Designing a minibinder for bovine pulmonary surfactant-associated protein B

An arginine stands out among the mostly hydrophobic side chains of this site on bovine pulmonary surfactant-associated protein B. The starting design, a 90-residue minibinder, meets it with acidic residues on helix 3 and lays helix 1 across the nonpolar surface.

Target sequence: FPIPIPYCWLCRTLIKRIQAVIPKGVLAMTVAQVCHVVPLLVGGICQCLVERYSVILLDTLLGRMLPQLVCGLVLRCSS

Starting binder sequence: DSEEERWRMIANRIFVIFLVGVLIIFKLLKDPPDSKRARREARRIVRILIRKVRFLINNSDKFADVYSDEQFDELRELLRDLRRLERMLN

The predicted pose of the binder on its target:
């Protein structure tokens, strides 16, 4: 009997933590540059590129958008 | 110097792995599925992220110019949250 996954907690918590640990001096990256860093063999290109809302989520993880806004848009969380 | 730049490049690569990993986790869990495949794949990604967070914490002396002490505290909190998520995906 699996434990239910609290998606809204996951969204807010992980985004908050990732935003807090951006390395000093990190430059803005394009989605293509992100996929060149991850050596995944799915289609020879990282699958993170293909969904329209992935750009919004990536911008949020880079500190460009508020976590509560992204969690509301992407996962339909009532903050 | 060039050694500090090497550690900065390593930290940047790990941060990209965080970004990609979180995107994949959200995609796998976006629809609230009880799919065993989706949970297994999400758990595998969580374990990768745990290894990378531990690598940063265990080598904190090498990343001292990249991360502040406060950011290492946030990395420890991230590790705790990732371990909690791993248990939830079991």
């Amino acid at each position: 009997f699996p434990i239910p996954i609290p998606y809204c907690w996951l969204c807010r918590t992980l985004i908050k933590r990732i935003q807090a640990v951006i390395p000093k001096g990190v430059l803005a990256m394009t989605v293509a540059q992100v996929c060149h860093v991850v050596p995944l063999l799915v289609g020879g290109i990282c699958q993170c590129l293909v969904e329209r809302y992935s750009v919004i989520l990536l911008d949020t993880l880079l500190g460009r958008m508020l976590p509560q806004l992204v969690c509301g848009l992407v996962l339909r969380c009532s903050s | 110097d060039s050694e500090e730049e090497r550690w900065r490049m390593i930290a940047n690569r790990i941060f990209v792995i965080f970004l990609v990993g979180v995107l994949i986790i959200f995609k796998l869990l976006k629809d609230p599925p009880d799919s065993k495949r989706a949970r297994r794949e999400a758990r595998r990604i969580v374990r990768i992220l745990i290894r990378k967070v531990r690598f940063l914490i265990n080598n904190s002396d090498k990343f001292a110019d990249v991360y502040s002490d406060e950011q290492f505290d946030e990395l420890r909190e991230l590790l705790r949250d990732l371990r909690r998520l791993e248990r939830m995906l079991n």

Every structure and binding effect described here is computed, not measured. Each mutant edits binder residues of the running best, initially the starting design, and is compared with it.

1. What does Ile48 to Arg do in helix 2? Predicted binding is essentially unchanged. Neither side chain makes steady contact with the target, which may be why the added charge matters little. The starting design remains the running best.

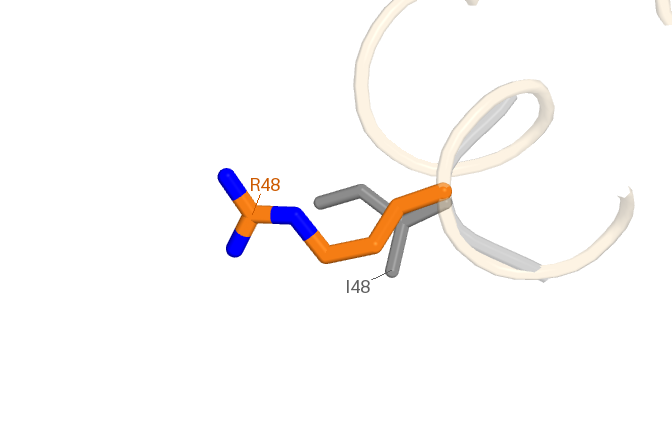
Ile48 to Arg, with the old binder overlaid on the new pose, shows the old side chain in gray and the new in orange, while target residues, blue in other close-ups, are too distant to draw. Here and below, any dashes link polar atoms that lie close in one sampled model; the text goes by what most predictions agree on, which may be fewer bonds.

2. How do Leu19 to Ile in helix 1, with Asp69 to Glu and Met88 to Ile in helix 3, fare? Predicted affinity is about the same, so none is kept. The pose shifts, and binder position 19 trades target Leu61 and Leu62 for Ile18, Val34 and Leu66. Position 88 moves from target Pro6 to Ile5, while 69 stays unengaged. These hydrophobic exchanges may roughly cancel.

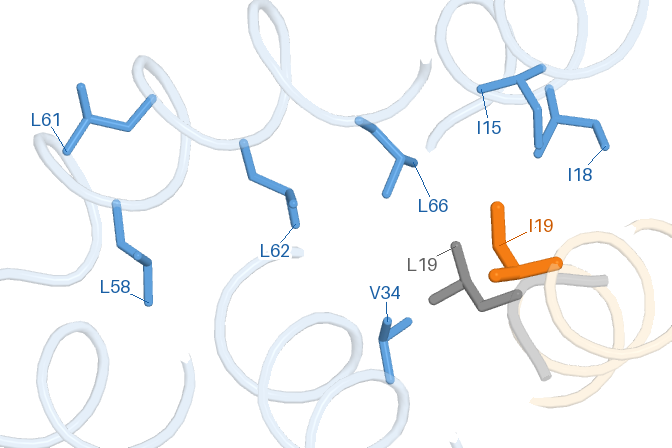
Leu19 to Ile is shown among target residues including Ile18, Val34, Leu61, Leu62 and Leu66.

3. What follows from Asp31 to Met in helix 1 and Ser68 to Trp in a loop? The pair is computed to be neutral and is dropped. Position 31 has no lasting contact either way. Binder Trp68 reaches target Lys24, but the pose shifts and binder Tyr67 loses target Val21, possibly offsetting the gain.

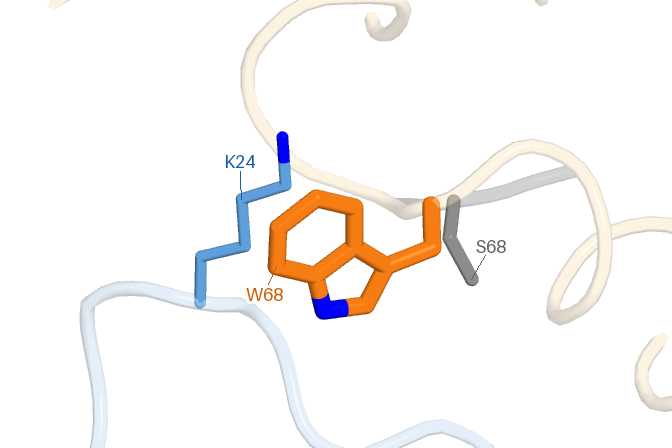
Ser68 to Trp appears beside target Lys24, with the old binder overlaid on the new pose.

4. What about Leu19 to Ile alone? Predicted affinity is slightly higher. The side chain keeps target Leu61, gives up Leu62 and adds Ile18, Leu57 and Thr60. Isoleucine branches closer to the backbone than leucine, a shape that seems to suit this nonpolar patch a little better. This mutant becomes the running best.

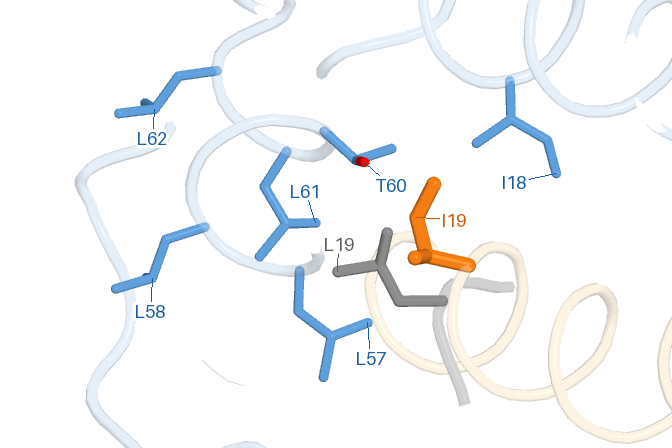
Leu19 to Ile is shown with target Ile18, Leu57, Leu58, Thr60, Leu61 and Leu62.

5. What comes of Val16 to Pro, Pro32 to Phe and Ile48 to Arg? Predicted binding is improved, and all three carry forward. In helix 1, binder Pro16 retains target Met29, Val34 and Leu61 but releases Val37. Loop position 32 stays unengaged, and position 48, by now touching target Leu41, switches to Pro39. Proline can bend a helix and might adjust the fit, but no single edit can be credited.

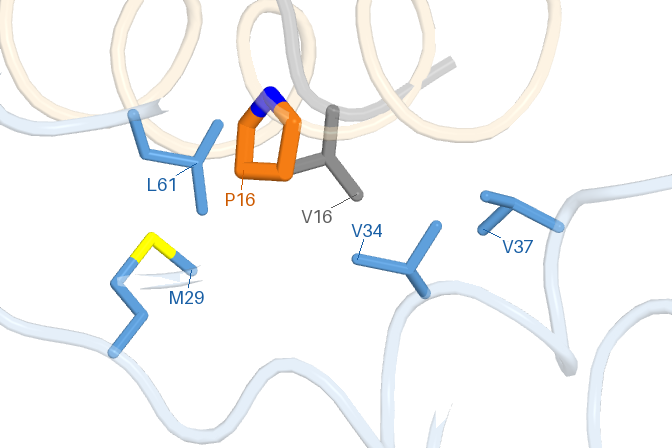
Val16 to Pro is shown with target Met29, Val34, Val37 and Leu61.

6. How does helix 1 respond to Asn12 to Tyr, Ile19 to Trp and Val22 to Tyr? The set is expected to reduce affinity and is discarded. Binder Tyr12 adds hydrogen bonds to the backbone of target Lys24 and Gly25, Trp19 adds target Leu57, and Tyr22 adds target Cys11 and Ile18. However, binder Pro16 and Val20 both lose target Val34, so the bulky rings may disturb neighboring packing.

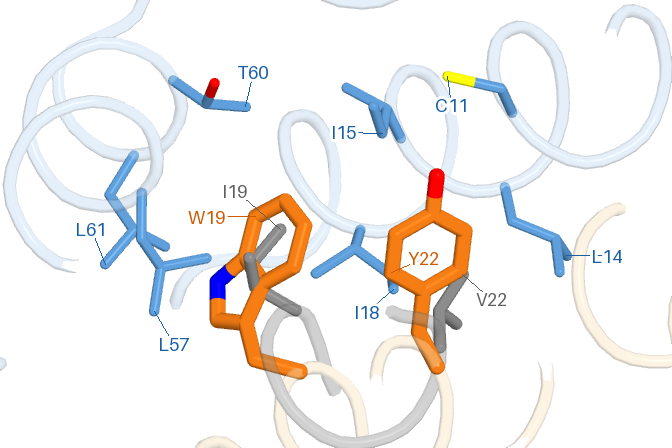
Ile19 to Trp and Val22 to Tyr appear with target residues including Cys11, Ile15, Ile18 and Leu57.

7. What happens with Leu75 to Arg and Asp81 to Gln in helix 3? Predicted affinity is far lower, and the running best stands. Binder Leu75 had rested against target Val21, while Asp81 touched target Leu14 and formed a salt bridge with Arg17. The mutant cannot be placed reliably. Putting charge on a nonpolar contact and removing an ion pair are both plausible causes.

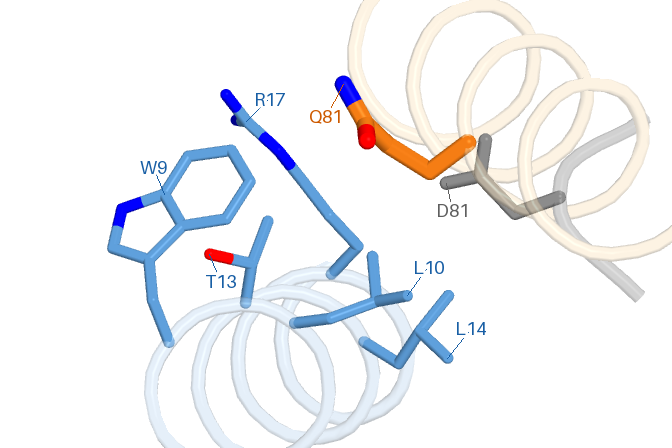
Asp81 to Gln is shown with target Trp9, Leu10, Thr13, Leu14 and Arg17.

8. Where do Phe15 to Ala in helix 1, Glu41 to Tyr in helix 2 and loop Tyr67 to Ile lead? They are computed to be strongly unfavorable and are dropped. Binder Phe15 had spanned target Ile18, Val21, Ile22, Pro23 and Leu61, whereas alanine, in a shifted pose, reaches only Ile22 and Thr30. Position 41 loses target Leu41, and 67 loses target Val21 and Pro23. Stripping both rings from one patch probably contributes.

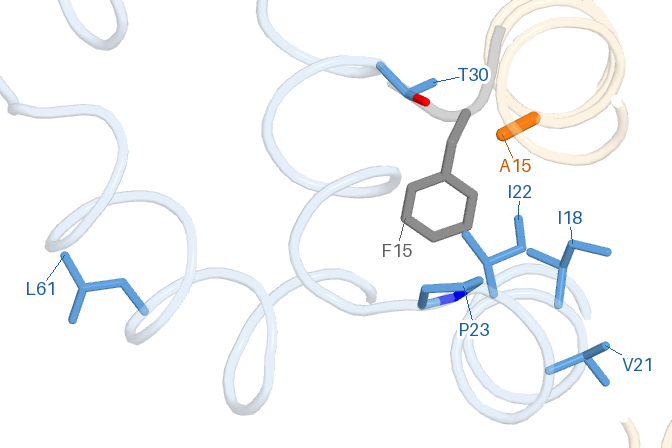
Phe15 to Ala is shown with target Ile18, Val21, Ile22, Pro23, Thr30 and Leu61.

9. What is the effect of Pro16 to Leu with Gln71 to Ile in helix 3? Predicted binding is greatly reduced, so neither stays. Binder Leu16 touches the same target residues as proline. Position 71 exchanges hydrogen bonds to the backbone of target Ala20 and Ile22 for contact with Val21. Either those lost bonds or an altered helix shape could be responsible.

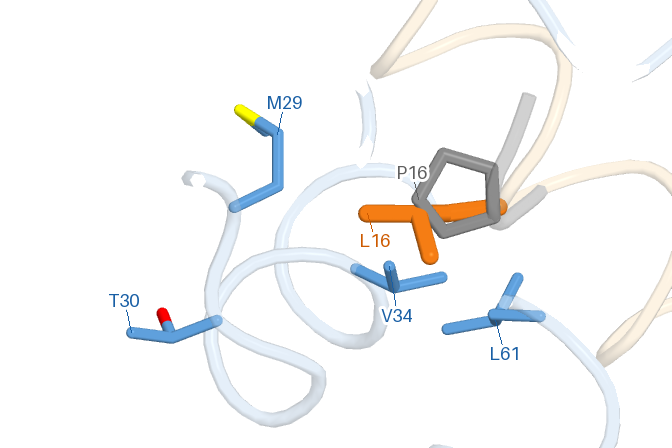
Pro16 to Leu appears with target Met29, Thr30, Val34 and Leu61.

10. How does Lys30 to Tyr, late in helix 1, compare? Predicted affinity holds about level. The ring keeps target Leu75 and exchanges Tyr7 for Arg76, apparently an even trade. The running best retains lysine.

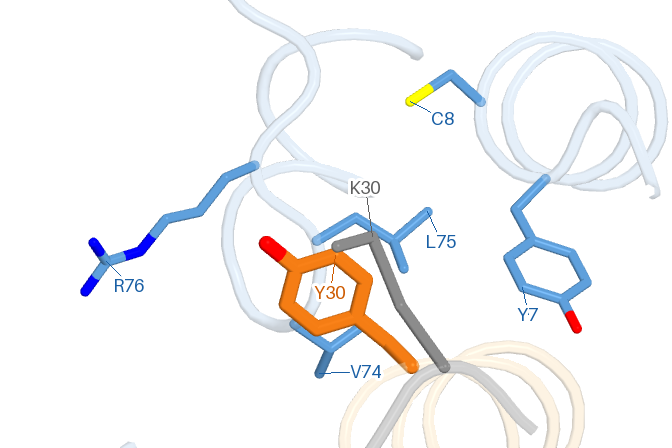
Lys30 to Tyr is shown with target Tyr7, Cys8, Val74, Leu75 and Arg76.

11. What do Pro16 to Asn and Ile19 to Leu bring? They are expected to reduce affinity sharply and are set aside. The pose shifts, leaving binder Asn16 grazing target Met29 and Val37. Position 19 abandons target Ile15, Ile18, Thr60 and Leu61 for Val37. Since leucine and isoleucine differed only slightly earlier, polar asparagine on a greasy surface is the likelier cause.

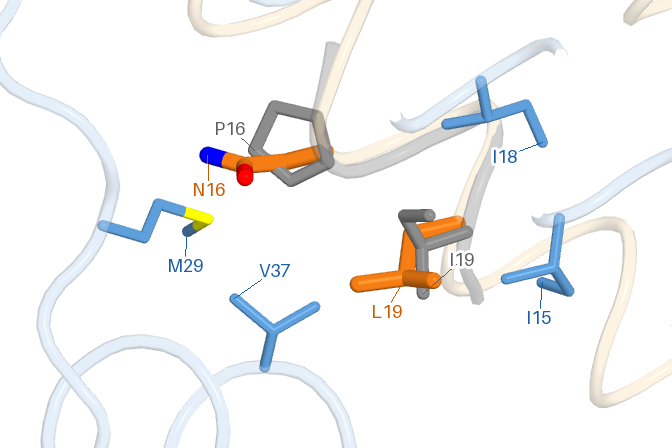
Pro16 to Asn and Ile19 to Leu appear with target Ile15, Ile18, Met29 and Val37, the old binder overlaid on the new pose.

12. What results from Arg8 to Glu and Ala11 to Tyr, early in helix 1? Predicted affinity is higher, making this mutant the running best. Position 8 loses a marginal contact with target Lys24, and position 11 leaves target Pro23 to brush Val26. These sparser contacts do not explain the gain.

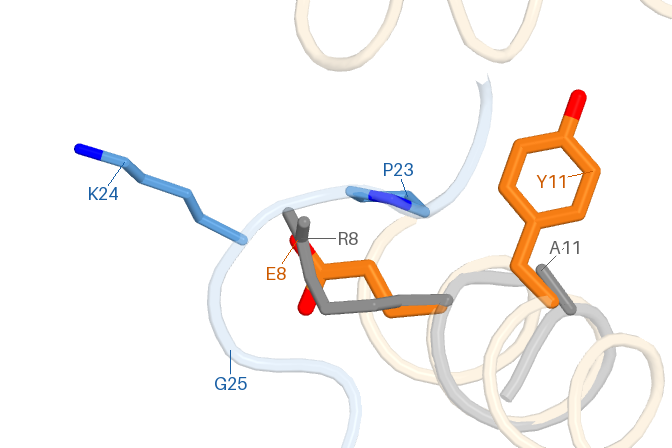
Arg8 to Glu and Ala11 to Tyr are shown with target Pro23, Lys24 and Gly25.

13. How do Phe26 to Tyr, Lys30 to Ile and Tyr67 to Met turn out? The combination is computed to be highly unfavorable and is rejected. In helix 1, binder Phe26 had nestled among target Tyr7, Leu10, Cys11, Leu14 and Leu75. Binder Lys30 and Tyr67 had hydrogen-bonded to the target backbone at Leu75 and Val21, respectively. No dependable pose emerges, so a buried hydroxyl and lost contacts are only possible explanations.

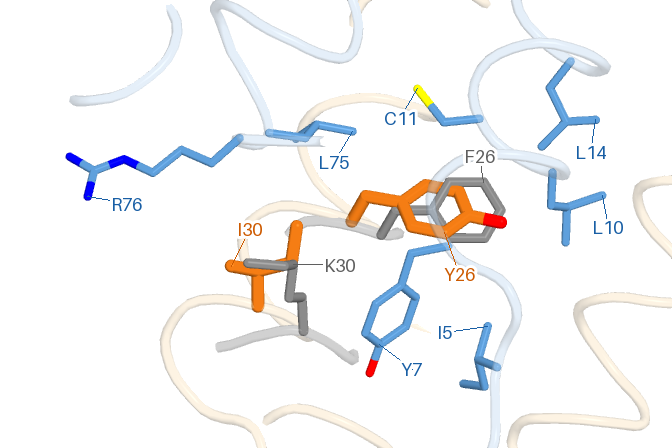
Phe26 to Tyr and Lys30 to Ile appear with target residues including Tyr7, Leu10, Leu14 and Leu75.

14. What does Tyr11 to Ala do by itself? Predicted binding is reduced, so tyrosine stays. Alanine regains target Pro23 and binder Glu8 engages target Lys24 and Gly25, yet distant contacts with target Ile5, Leu14 and Leu75 are lost. This isolates a benefit of binder Tyr11, perhaps through how the whole binder sits.

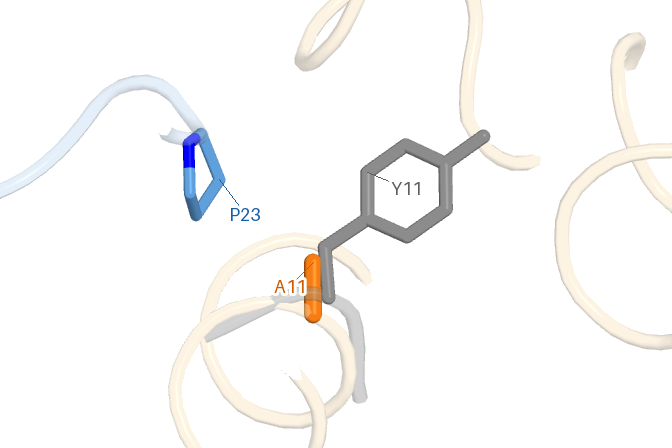
Tyr11 to Ala is shown beside target Pro23.

15. What about Arg13 to Met and Lys27 to Arg in helix 1? Predicted affinity is much lower, and both are dropped. Binder Arg13 had lain against target Met29, while Lys27 only skimmed target Val74 and Leu75. The mutant has no trustworthy pose, and those modest contacts do not account for so large a change.

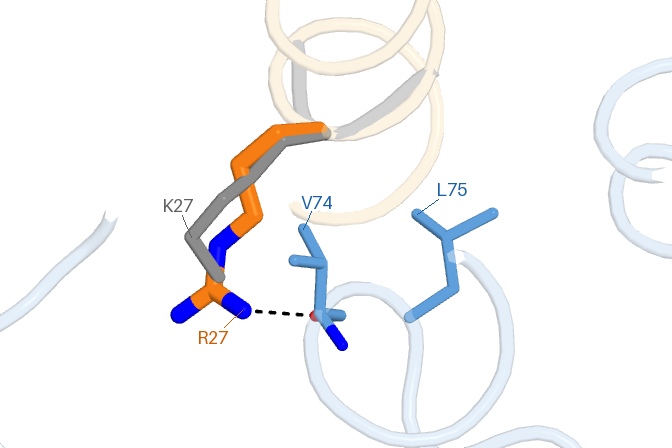
Lys27 to Arg appears with target Val74 and Leu75, the old binder overlaid on the new pose.

16. What follows from Lys27 to Glu, Arg39 to Tyr in helix 2 and Tyr67 to Phe? Predicted binding is about unchanged, and the running best stands. Binder Glu27 touches target Val74, and Tyr39 hydrogen-bonds to target Tyr7, although binder Leu29 loses its bond to that residue. Binder Phe67 keeps target Val21 and Pro23 without tyrosine's hydrogen bond, suggesting that the ring matters more than the hydroxyl.

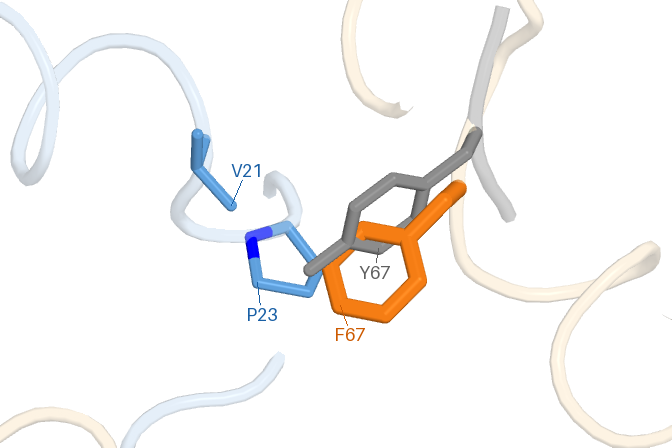
Tyr67 to Phe is shown with target Val21 and Pro23.

17. How do Glu8 to Arg and Arg13 to Glu fare? They are expected to reduce affinity greatly, and neither is kept. Position 8 is unengaged either way, position 13 loses target Met29, and in the shifted pose binder Pro16 leaves target Met29 and Leu61. Both mutants replacing binder Arg13 fare badly, hinting that it matters, though neither isolates it.

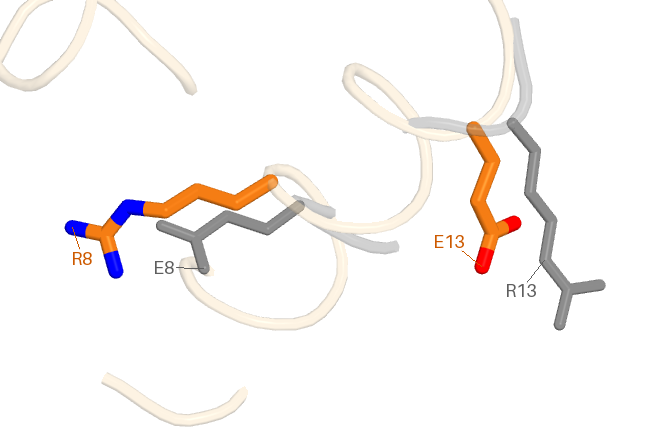
Arg13 to Glu and Glu8 to Arg are shown with the old binder overlaid on the new pose and no target residue near enough to draw.

The overall best is mutant 12, carrying Arg8 to Glu, Ala11 to Tyr, Val16 to Pro, Leu19 to Ile, Pro32 to Phe and Ile48 to Arg. Its predicted affinity is far higher than the starting design's, and its interface is modelled with moderate confidence.

Final binder sequence: DSEEERWEMIYNRIFPIFIVGVLIIFKLLKDFPDSKRARREARRIVRRLIRKVRFLINNSDKFADVYSDEQFDELRELLRDLRRLERMLN

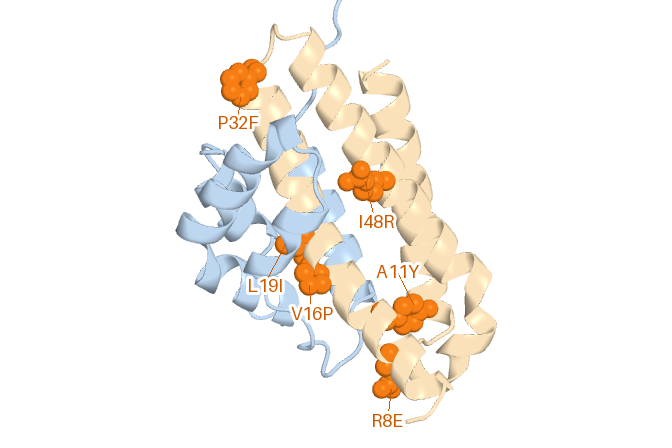
The final complex shows the target in pale blue and the binder in pale orange, with side chains that differ from the start as orange spheres.

The predictions favor a hydrophobic face on binder helix 1: Phe15 against target Val21 to Pro23, Pro16 against target Met29, Val34 and Leu61, Ile19 between target Ile18 and Leu61, and Phe26 beside target Leu10 and Leu14. Around it they favor tyrosine at binder position 11, arginine at 13, an aromatic ring at 67, a polar side chain at 71, a nonpolar one at 75, and acids at 74 and 81 facing target Arg17. Only binder Ile19 and Tyr11 are supported by single edits, while the rest is inferred from contacts and combined edits.

The predictions disfavor crowding positions 12, 19 and 22 with large rings together, placing leucine or asparagine at 16, removing the rings at 15 and 67, and adding polarity to hydrophobic contacts while giving up salt bridges or backbone hydrogen bonds.